The target is a DUF995 domain-containing protein from Paracoccaceae.

Target sequence: MRNFLLFLCLLVQPAWAQDKPISPAEFEALVMGRTLMYSSASGEYGAEEYLEDRRVRWSYLDGECTDGRWFDADDQVCFVYDGIDVPQCWKFYLRNDKLMARFENNPTSAELYETRRRDQPLFCYGPEIGV

Starting antibody Fv, numbered sequentially along each chain: VH: EVQLQQSGPGLVKPSQTLSLTCAISGDSINTIGATWNWIRQSPSRGLEWLGRTYYYEEWLNDYAVSVKSRITINPDTSKNQFSLQLNSVTPEDTAVYYCARRAAKKTRSGGRRISVVWGQGTMVTVSS VL: QAVVTQPASVSGSPGQSITISCTGTSSNIGAYDLVSWYQQHPGKAPKLIIYEVSKRASGISYRFSGSKSGNTASLTISGLQAEDEANYYCSSDGPKISFGGGTKVTVL

Predicted complex (target, then binder):
């Protein structure tokens, strides 16, 4: 009799329910205070540190960092980086508890996917360290 | 000093293609962080952003929804120019057309500084 | 259909302060700090005066200031002068740029 309860609890969510982009609010909750490494099919692409007040720091993993902010625009996560005029807009998806990102400014570009998540800051040694 | 010089015909017949060119001096079209825009202005609609071209790992375009099916904006890096083509024009496309460079620079204190440089404007009339 | 709306006209006397509103939605003005203001005199191209809500463009008088509250951005012109008589446009500078309908400022 106790074994019949397992059939009622095995409601597996359809995979298609995870195919929709997460909201910017869900994105914020996942990334706040963390540094995420992103890769493409070609290998490591870059890392983003997510700070308070929707501030960000990006690096192509070459020691240089670029500051910016993100905002919600029509359920896209849009990034504005210092020195770049155009907002860079992304849709984020959650796959096996990892982010996957599609660039909306050019939907034919390669997708990015989260490969590592850390609670530590991004290391940057550009302008703050004179050489 | 950055300057934008527009050229192209001022009269276009309905159903034809409107073609304008914007020549850039004092800067390169390849400048990182800049966008190359077309805007038009009419008494009935005011200012209307049509679209832009810019370089981010490759040349990209953004177009206003209202014209997306008819518009093409192309860079010409060898001539340091960019163009507007608007297909299948109607009298409702009559306007002054502007090209504009919008550019961002990092500031030393953090954040960015925006500048916008406009072409002289081209009056385009769509009429039989 | 304008994504952002402005009053058709605003007037003031020399030396006064005036304010022009630019009202959008929670999806644009309310969502991000990418608002610009342009001044346009008759027969001339527009000129950027304010960007990112409150930053003055190069060479723009401190008499021009910008702010935002909720879904509404505001341009304030203090110490109104005759040369301030022009059309003023706001823009929402998100993934696509959208201009307001413009506001004619008259100096009485």
């Amino acid at each position: 009799m106790r074994n019949f309860l397992l059939f009622l609890c095995l409601l597996v969510q359809p995979a298609w329910a995870q195919d929709k982009p997460i909201s910017p609010a869900e994105f914020e909750a996942l990334v706040m205070g963390r540094t995420l490494m992103y890769s493409s099919a070609s290998g490591e692409y870059g890392a983003e540190e997510y700070l308070e007040d929707r501030r960000v720091r990006w690096s192509y993993l070459d020691g240089e960092c670029t500051d910016g902010r993100w905002f919600d625009a029509d359920d896209q996560v849009c990034f504005v980086y210092d020195g770049i005029d155009v907002p860079q807009c992304w849709k984020f998806y959650l796959r096996n508890d990892k982010l996957m990102a599609r660039f909306e400014n050019n939907p034919t570009s390669a997708e990015l996917y989260e490969t590592r998540r850390r609670d530590q800051p991004l290391f940057c040694y550009g302008p703050e360290i004179g050489v | 000093e950055v300057q934008l010089q527009q050229s192209g015909p001022g009269l276009v017949k309905p159903s034809q293609t409107l073609s304008l060119t914007c020549a850039i001096s004092g800067d390169s079209i390849n400048t990182i962080g800049a966008t190359w825009n077309w805007i038009r202005q009419s008494p009935s609609r005011g200012l209307e952003w049509l679209g832009r071209t810019y370089y981010y790992e490759e040349w990209l375009n953004d177009y206003a929804v209202s014209v997306k099916s008819r518009i093409t904006i192309n860079p010409d890096t060898s001539k340091n120019q960019f163009s507007l083509q608007l297909n299948s024009v109607t009298p409702e496309d009559t306007a002054v057309y502007y090209c504009a460079r919008r550019a961002a620079k990092k500031t030393r204190s953090g954040g960015r500084r925006i500048s916008v440089v406009w072409g002289q404007g081209t009056m385009v009339t769509v009429s039989s | 259909q304008a994504v952002v709306t402005q009053p058709a006209s605003v007037s003031g006397s020399p030396g006064q302060s005036i304010t022009i509103s630019c009202t959008g939605t929670s999806s644009n003005i309310g969502a991000y700090d990418l608002v610009s203001w342009y001044q346009q005199h008759p027969g001339k191209a527009p000129k950027l005066i304010i960007y990112e809500v409150s930053k003055r463009a190069s060479g723009i008088s401190y008499r021009f200031s910008g702010s935002k509250s909720g879904n509404t951005a505001s341009l304030t012109i203090s110490g109104l002068q005759a040369e301030d008589e022009a059309n003023y446009y706001c823009s929402s500078d998100g993934p696509k740029i959208s201009f307001g309908g413009g506001t004619k400022v008259t100096v009485l």

All structures and binding effects here are model predictions, so experiments might tell a different story.

Problem: Heavy E57 hydrogen-bonds to target Y45, the backbone of heavy G111 bonds to target D82, and light D33 forms a salt bridge with target R69. What happens with heavy E57D + heavy G111T + light D33G?

Solution: Predicted binding is far weaker, and the model cannot place the antibody with confidence. This step shortens one acid, removes another and puts a side chain on a glycine, so it cannot show which replacement matters.

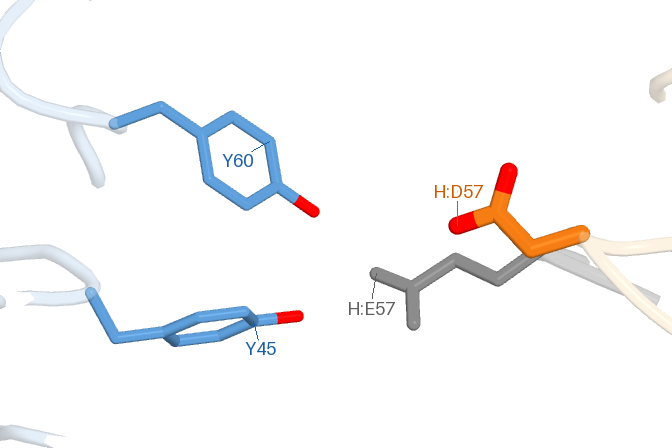
Heavy E57D near target Y45 and Y60, with the old side chain in gray, the new one in orange and target residues in blue. Here and below, any dashes link polar atoms that lie close in one sampled model; the text follows the consensus of the predictions, so the two can differ.

Problem: What does heavy G111T do alone, at the CDR-H3 glycine whose backbone bonds to target D82?

Solution: It ranks far lower, again with no reliable pose, so this replacement could account for the previous result by itself. Glycine can adopt backbone angles that are costly for other residues, and the loop may need that freedom to meet D82.

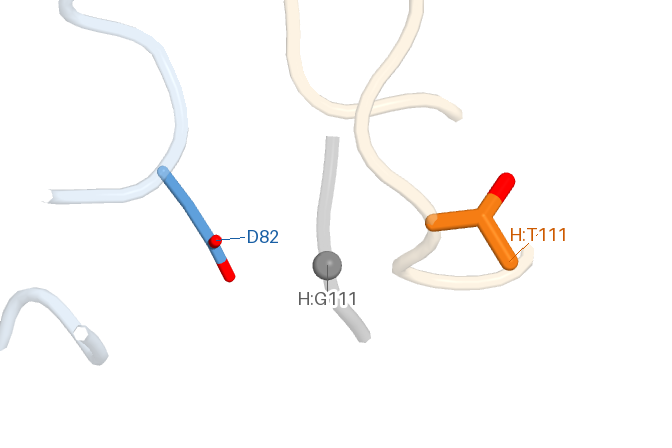
Heavy G111T beside target D82.

Problem: Heavy R112 rests against target V80 and hydrogen-bonds to the backbone of target I84 and D85. How does heavy R112Q fare?

Solution: The modelled interaction gets stronger, making this the best design so far. The shorter glutamine lies against target D82 and bonds to the backbone of target G83. New contacts pair heavy E57 with target Y60, heavy I114 with target D85 and light S27 with target D74, while heavy T35, Y54 and E58 lose hydrogen bonds. The target loop seems to accept a neutral donor too, though the gain may come from the wider rearrangement.

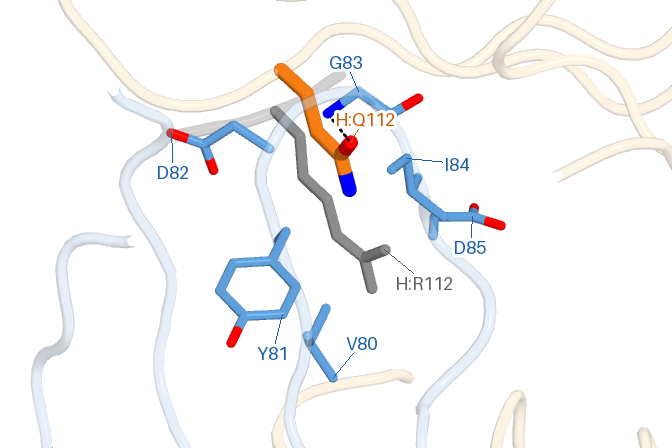
Heavy R112Q along the target stretch from V80 to D85.

Problem: Heavy Y54 sits on target V86, heavy L60 touches target N106, and light S27 now bonds to target D74. What comes of heavy Y54H + heavy L60S + light S27R?

Solution: This is a much poorer predicted binder. The histidine still meets V86, but the serine hardly reaches N106 and the arginine only brushes target D72 to D74. Light A31 and Y32 lose packing too, although light L34 and P95 gain some. An acidic patch does not guarantee a salt bridge for a nearby arginine, but no single replacement can be blamed.

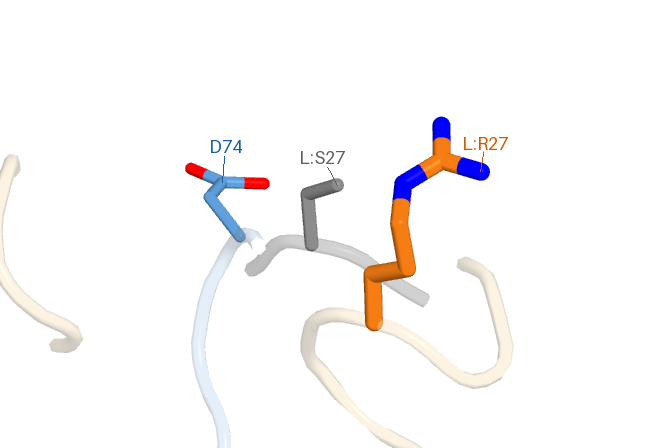
Light S27R near target D74.

Problem: Heavy Y56 bonds to target Y60 and lies against target I84 and Q88, while heavy K106 and G111 both meet target D82. What is the effect of heavy Y56W + heavy K106Y + heavy G111Q?

Solution: The design ranks far lower and has no dependable pose. All the new residues are bulkier, and a positive charge disappears beside D82. Given the threonine result, losing the glycine is a plausible cause, though it is not isolated here.

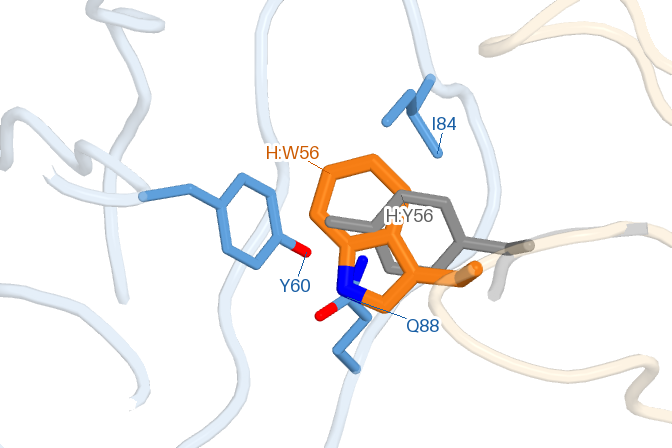
Heavy Y56W with target Y60, I84 and Q88.

Problem: Heavy T35 grazes target V86, heavy Q112 contacts target D82 and G83, and light A57 has no lasting contact with the target. Where does heavy T35S + heavy Q112R + light A57P lead?

Solution: The combination is predicted to improve binding and becomes the best design so far. Heavy S35 bonds to target D85, and the restored arginine resumes its original contacts. Heavy G33 gains a backbone bond to D85, and heavy Y54 and E58 recover their bonds to target N105 and N106, while heavy E57 and I114 lose packing.

With the arginine back, only heavy T35S + light A57P separate this design from the start. Dropping threonine's methyl group may let CDR-H1 settle closer to D85. The proline stays clear of the target but could stiffen its own loop, and neither is tested alone.

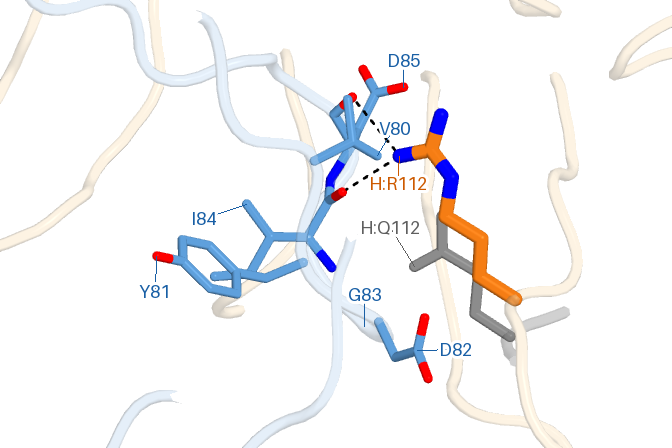
Heavy Q112R beside target residues V80 through D85.

Problem: Heavy S35 bonds to target D85, heavy R52 leans on target V86, and light L34 sits against target F71. How does heavy S35A + heavy R52H + light L34I compare?

Solution: The modelled interaction gets much weaker, and the antibody shifts on the target. Alanine has no hydroxyl to offer D85. The histidine still touches V86, and the isoleucine meets both F71 and target V80. The lost bond may contribute, but so may either change of shape.

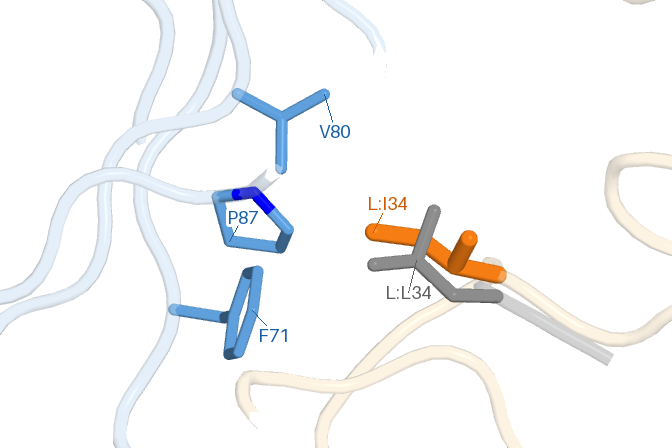
Light L34I among target F71, V80 and P87.

Problem: Light K96, in CDR-L3, makes no steady contact with the target. What does light K96R change?

Solution: Predicted binding is about the same, and the lysine stays. The arginine finds no lasting partner either, as might be expected when one positive side chain replaces another away from the target.

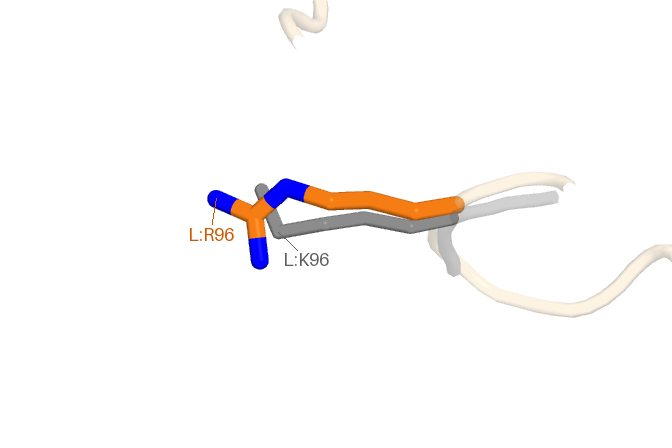
Light K96R, with no target residue close enough to draw.

Problem: Heavy K106 touches target D82 and forms a salt bridge with target E128. Heavy R112 holds target V80, I84 and D85, and light L34 meets target F71. What follows from heavy K106Y + heavy R112L + light L34F?

Solution: The result ranks far lower, with no convincing placement. CDR-H3 gives up positive charge facing an acidic surface, and leucine's side chain cannot hydrogen-bond as arginine and glutamine do. The larger ring on the light chain may also crowd F71. These possible costs cannot be separated.

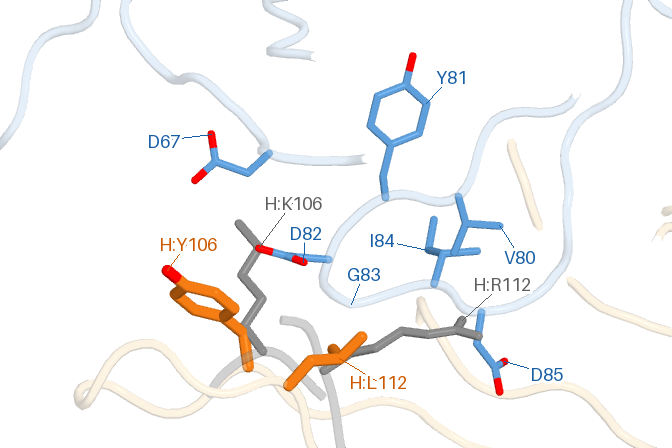
Heavy K106Y + heavy R112L with target D67 and V80 through D85.

Problem: Heavy Y54 touches target V86 and bonds to target N105, heavy L60 covers target F103 and N106, and heavy G111 bonds to target D82. What about heavy Y54M + heavy L60Q + heavy G111K?

Solution: Predicted binding is weaker. The methionine lies against target I84 and V86, and the glutamine bonds to target Q88 and N105 while keeping F103. The lysine, however, has no steady contact, and heavy E57 loses its bond to target Y45. Even a new salt bridge from heavy K106 to target D67 does not compensate. Losing the glycine's bond may again contribute, although a pose survives this time.

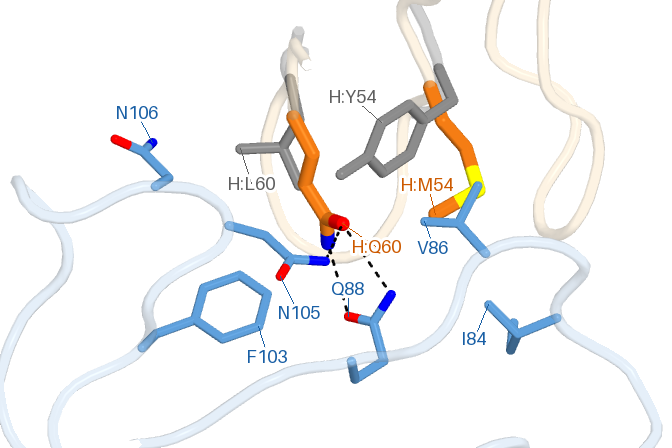
Heavy L60Q + heavy Y54M near target I84, V86, Q88, F103, N105 and N106.

Problem: In the best design so far, light S27 only skims target D72, A73 and D74. How does light S27A do?

Solution: The ranking is essentially unchanged, so the serine is kept. Alanine makes no regular contact, and heavy E57 picks up packing on target Y45. The hydroxyl apparently contributes little at this edge of the interface.

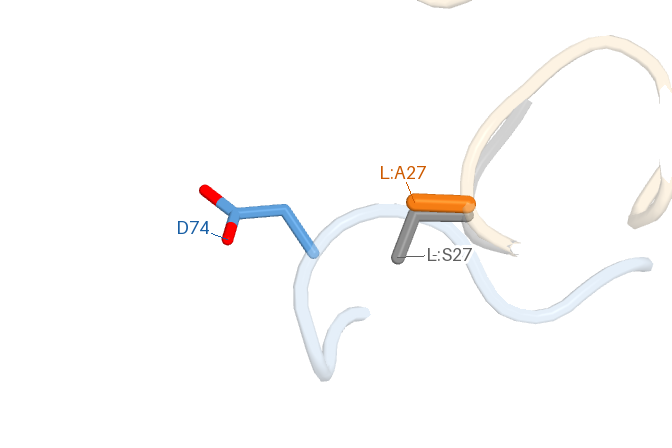
Light S27A near target D74.

Problem: Heavy G33 bonds backbone to backbone with target D85, heavy A104 nestles against target G83, I84 and D85, and light S27 skims target D72 to D74. What results from heavy G33N + heavy A104R + light S27I?

Solution: The trio is predicted to impair binding. The asparagine touches G83 but loses the D85 bond, the arginine reaches target V80 and bonds to the I84 backbone, and the isoleucine makes no stable contact. Heavy R112 gains a salt bridge with target D82, but heavy E57 and E58 lose bonds to target Y60 and S109. Larger residues around the D85 loop may disturb the fit farther away.

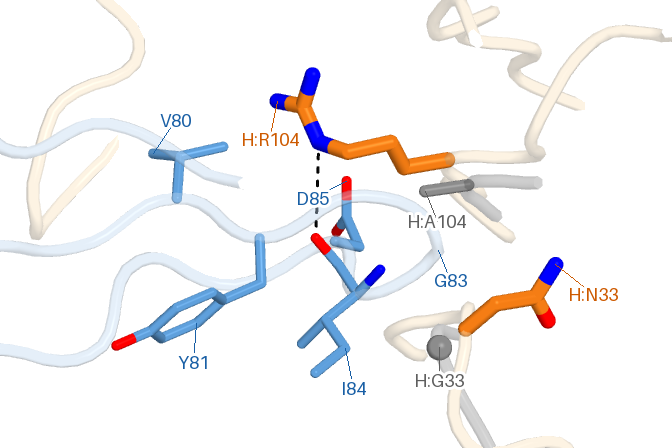
Heavy A104R + heavy G33N with target V80, Y81, G83, I84 and D85.

Problem: Heavy Y56 hydrogen-bonds to target Y60 and Q88 and presses against target I84 and Q88. What does heavy Y56R do?

Solution: The modelled interaction is about as strong as before, and the replacement is not adopted. Arginine keeps only the packing on Q88, while heavy E57 trades its Y60 bond for packing on target Y45. The tyrosine's bonds seem dispensable, perhaps because water can replace them.

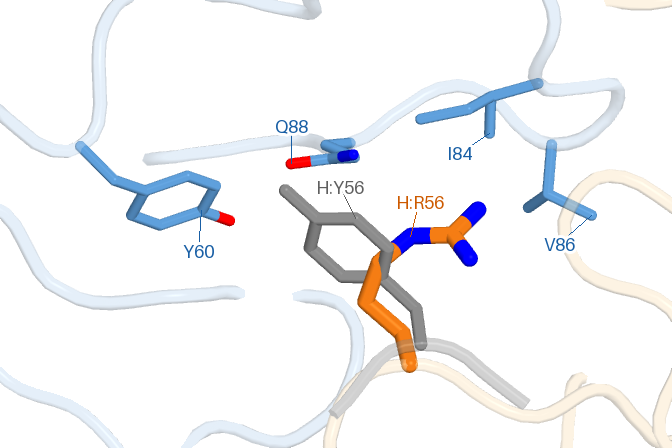
Heavy Y56R among target Y60, I84, V86 and Q88.

Problem: Light L34 rests on the ring of target F71. What is the effect of light L34V?

Solution: Predicted binding is far weaker. Valine loses F71 and merely grazes target R69, while heavy Y56 and E57 lose their bonds to target Y60. Leucine's reach probably helps seat the whole antibody. Shape may matter too, since isoleucine still reached F71 in a design that ranked far lower, albeit with other replacements.

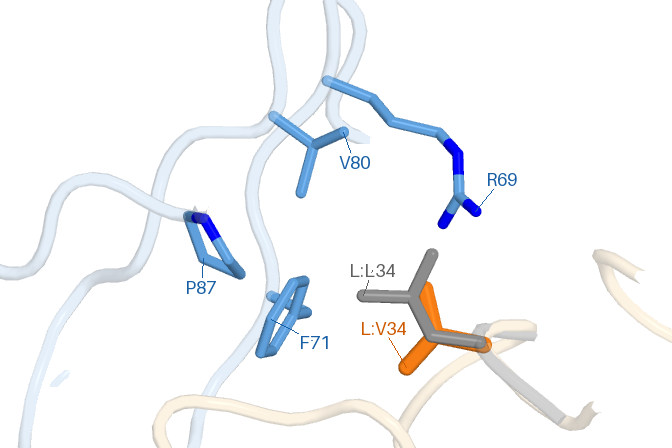
Light L34V with target R69, F71, V80 and P87.

Problem: Heavy Y56 bonds to target Y60 and Q88 and packs against target I84 and Q88. What happens when heavy Y56F removes its hydroxyl?

Solution: The design ranks about level, so tyrosine remains. Phenylalanine lies against target Q88 and F103, and heavy E57, light L34 and light P95 gain some packing. As with arginine, contact with Q88 appears to suffice without the hydrogen bonds.

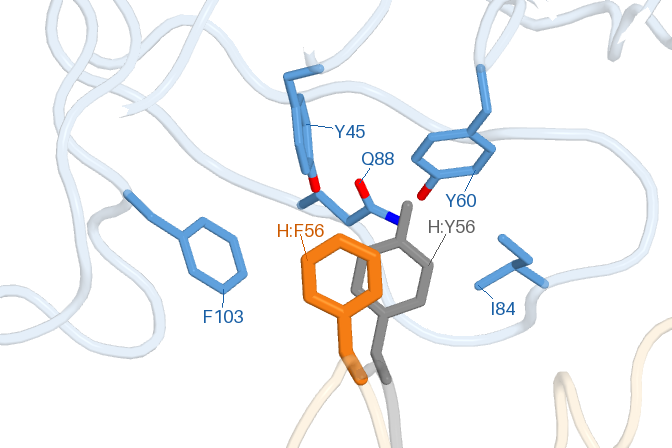
Heavy Y56F near target Y45, Y60, I84, Q88 and F103.

Problem: Heavy R52 lies against target V86. How does heavy R52Y fare?

Solution: It is a poorer predicted binder. Tyrosine also touches V86, so the contacts do not explain the drop. Arginine's flexibility or its charge near an acidic loop may matter, which would also fit the earlier histidine design.

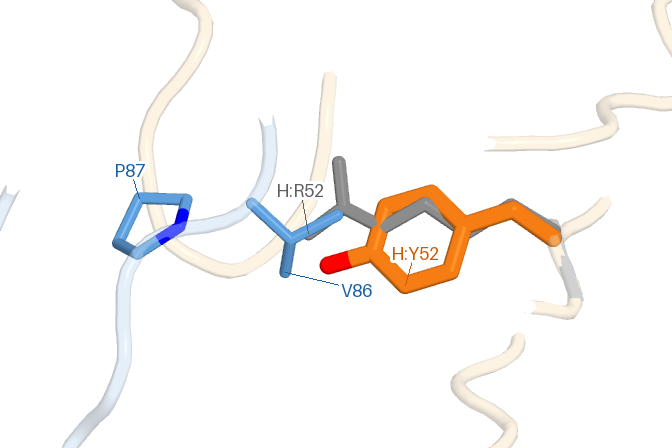
Heavy R52Y beside target V86 and P87.

Problem: Heavy I32 brushes target G83, heavy Y56 contacts target Y60, I84 and Q88, and light Y32 sits on target F71. What comes of heavy I32K + heavy Y56F + light Y32R?

Solution: Predicted binding holds roughly steady, and the replacements are not carried forward. The lysine still only brushes G83, the phenylalanine meets Q88 and target F103, and the arginine keeps contact with F71. Light D33 regains its salt bridge with target R69, while heavy E57 and E58 each lose a hydrogen bond. These positions may be tolerant, or their effects may cancel.

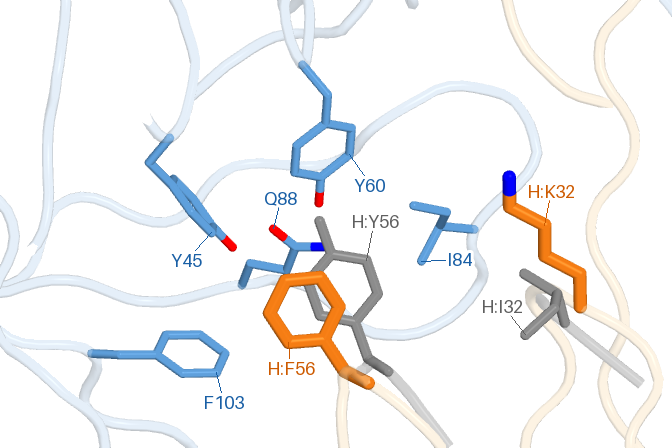
Heavy Y56F + heavy I32K with target Y45, Y60, I84, Q88 and F103.

The best design overall carries heavy T35S + light A57P. It ranks far higher than the start, and its interface is predicted with confidence.

Final sequence: VH: EVQLQQSGPGLVKPSQTLSLTCAISGDSINTIGASWNWIRQSPSRGLEWLGRTYYYEEWLNDYAVSVKSRITINPDTSKNQFSLQLNSVTPEDTAVYYCARRAAKKTRSGGRRISVVWGQGTMVTVSS VL: QAVVTQPASVSGSPGQSITISCTGTSSNIGAYDLVSWYQQHPGKAPKLIIYEVSKRPSGISYRFSGSKSGNTASLTISGLQAEDEANYYCSSDGPKISFGGGTKVTVL

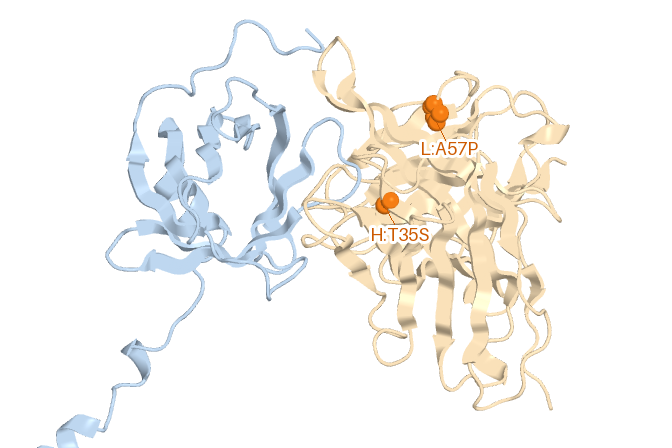
The final complex, with the target in pale blue, the binder in pale orange and side chains that differ from the start as orange spheres.

The predictions favor a close fit around the target's acidic loop from D82 to V86. Target D85 takes hydrogen bonds from heavy G33 and S35 and a salt bridge from heavy R102, with the small heavy A104 alongside. Glycine is preferred at heavy 111 and a hydrogen-bond donor at heavy 112, while heavy K106 supplies positive charge near target D82 and E128.

Beside that loop, the favored design keeps heavy R52 and Y54 on target V86, heavy L60 on target F103, and heavy E57 and E58 bonded to polar target residues. Target F71 is best served by leucine at light 34. There is more freedom at heavy 56, where tyrosine, phenylalanine and arginine rank alike, and for conservative replacements at light 27 and 96.

The clearest things to avoid are threonine at heavy 111, valine at light 34 and tyrosine at heavy 52, each of which weakens predicted binding on its own. Adding bulk around the acidic loop also looks unfavorable, though most of that evidence comes from combined replacements.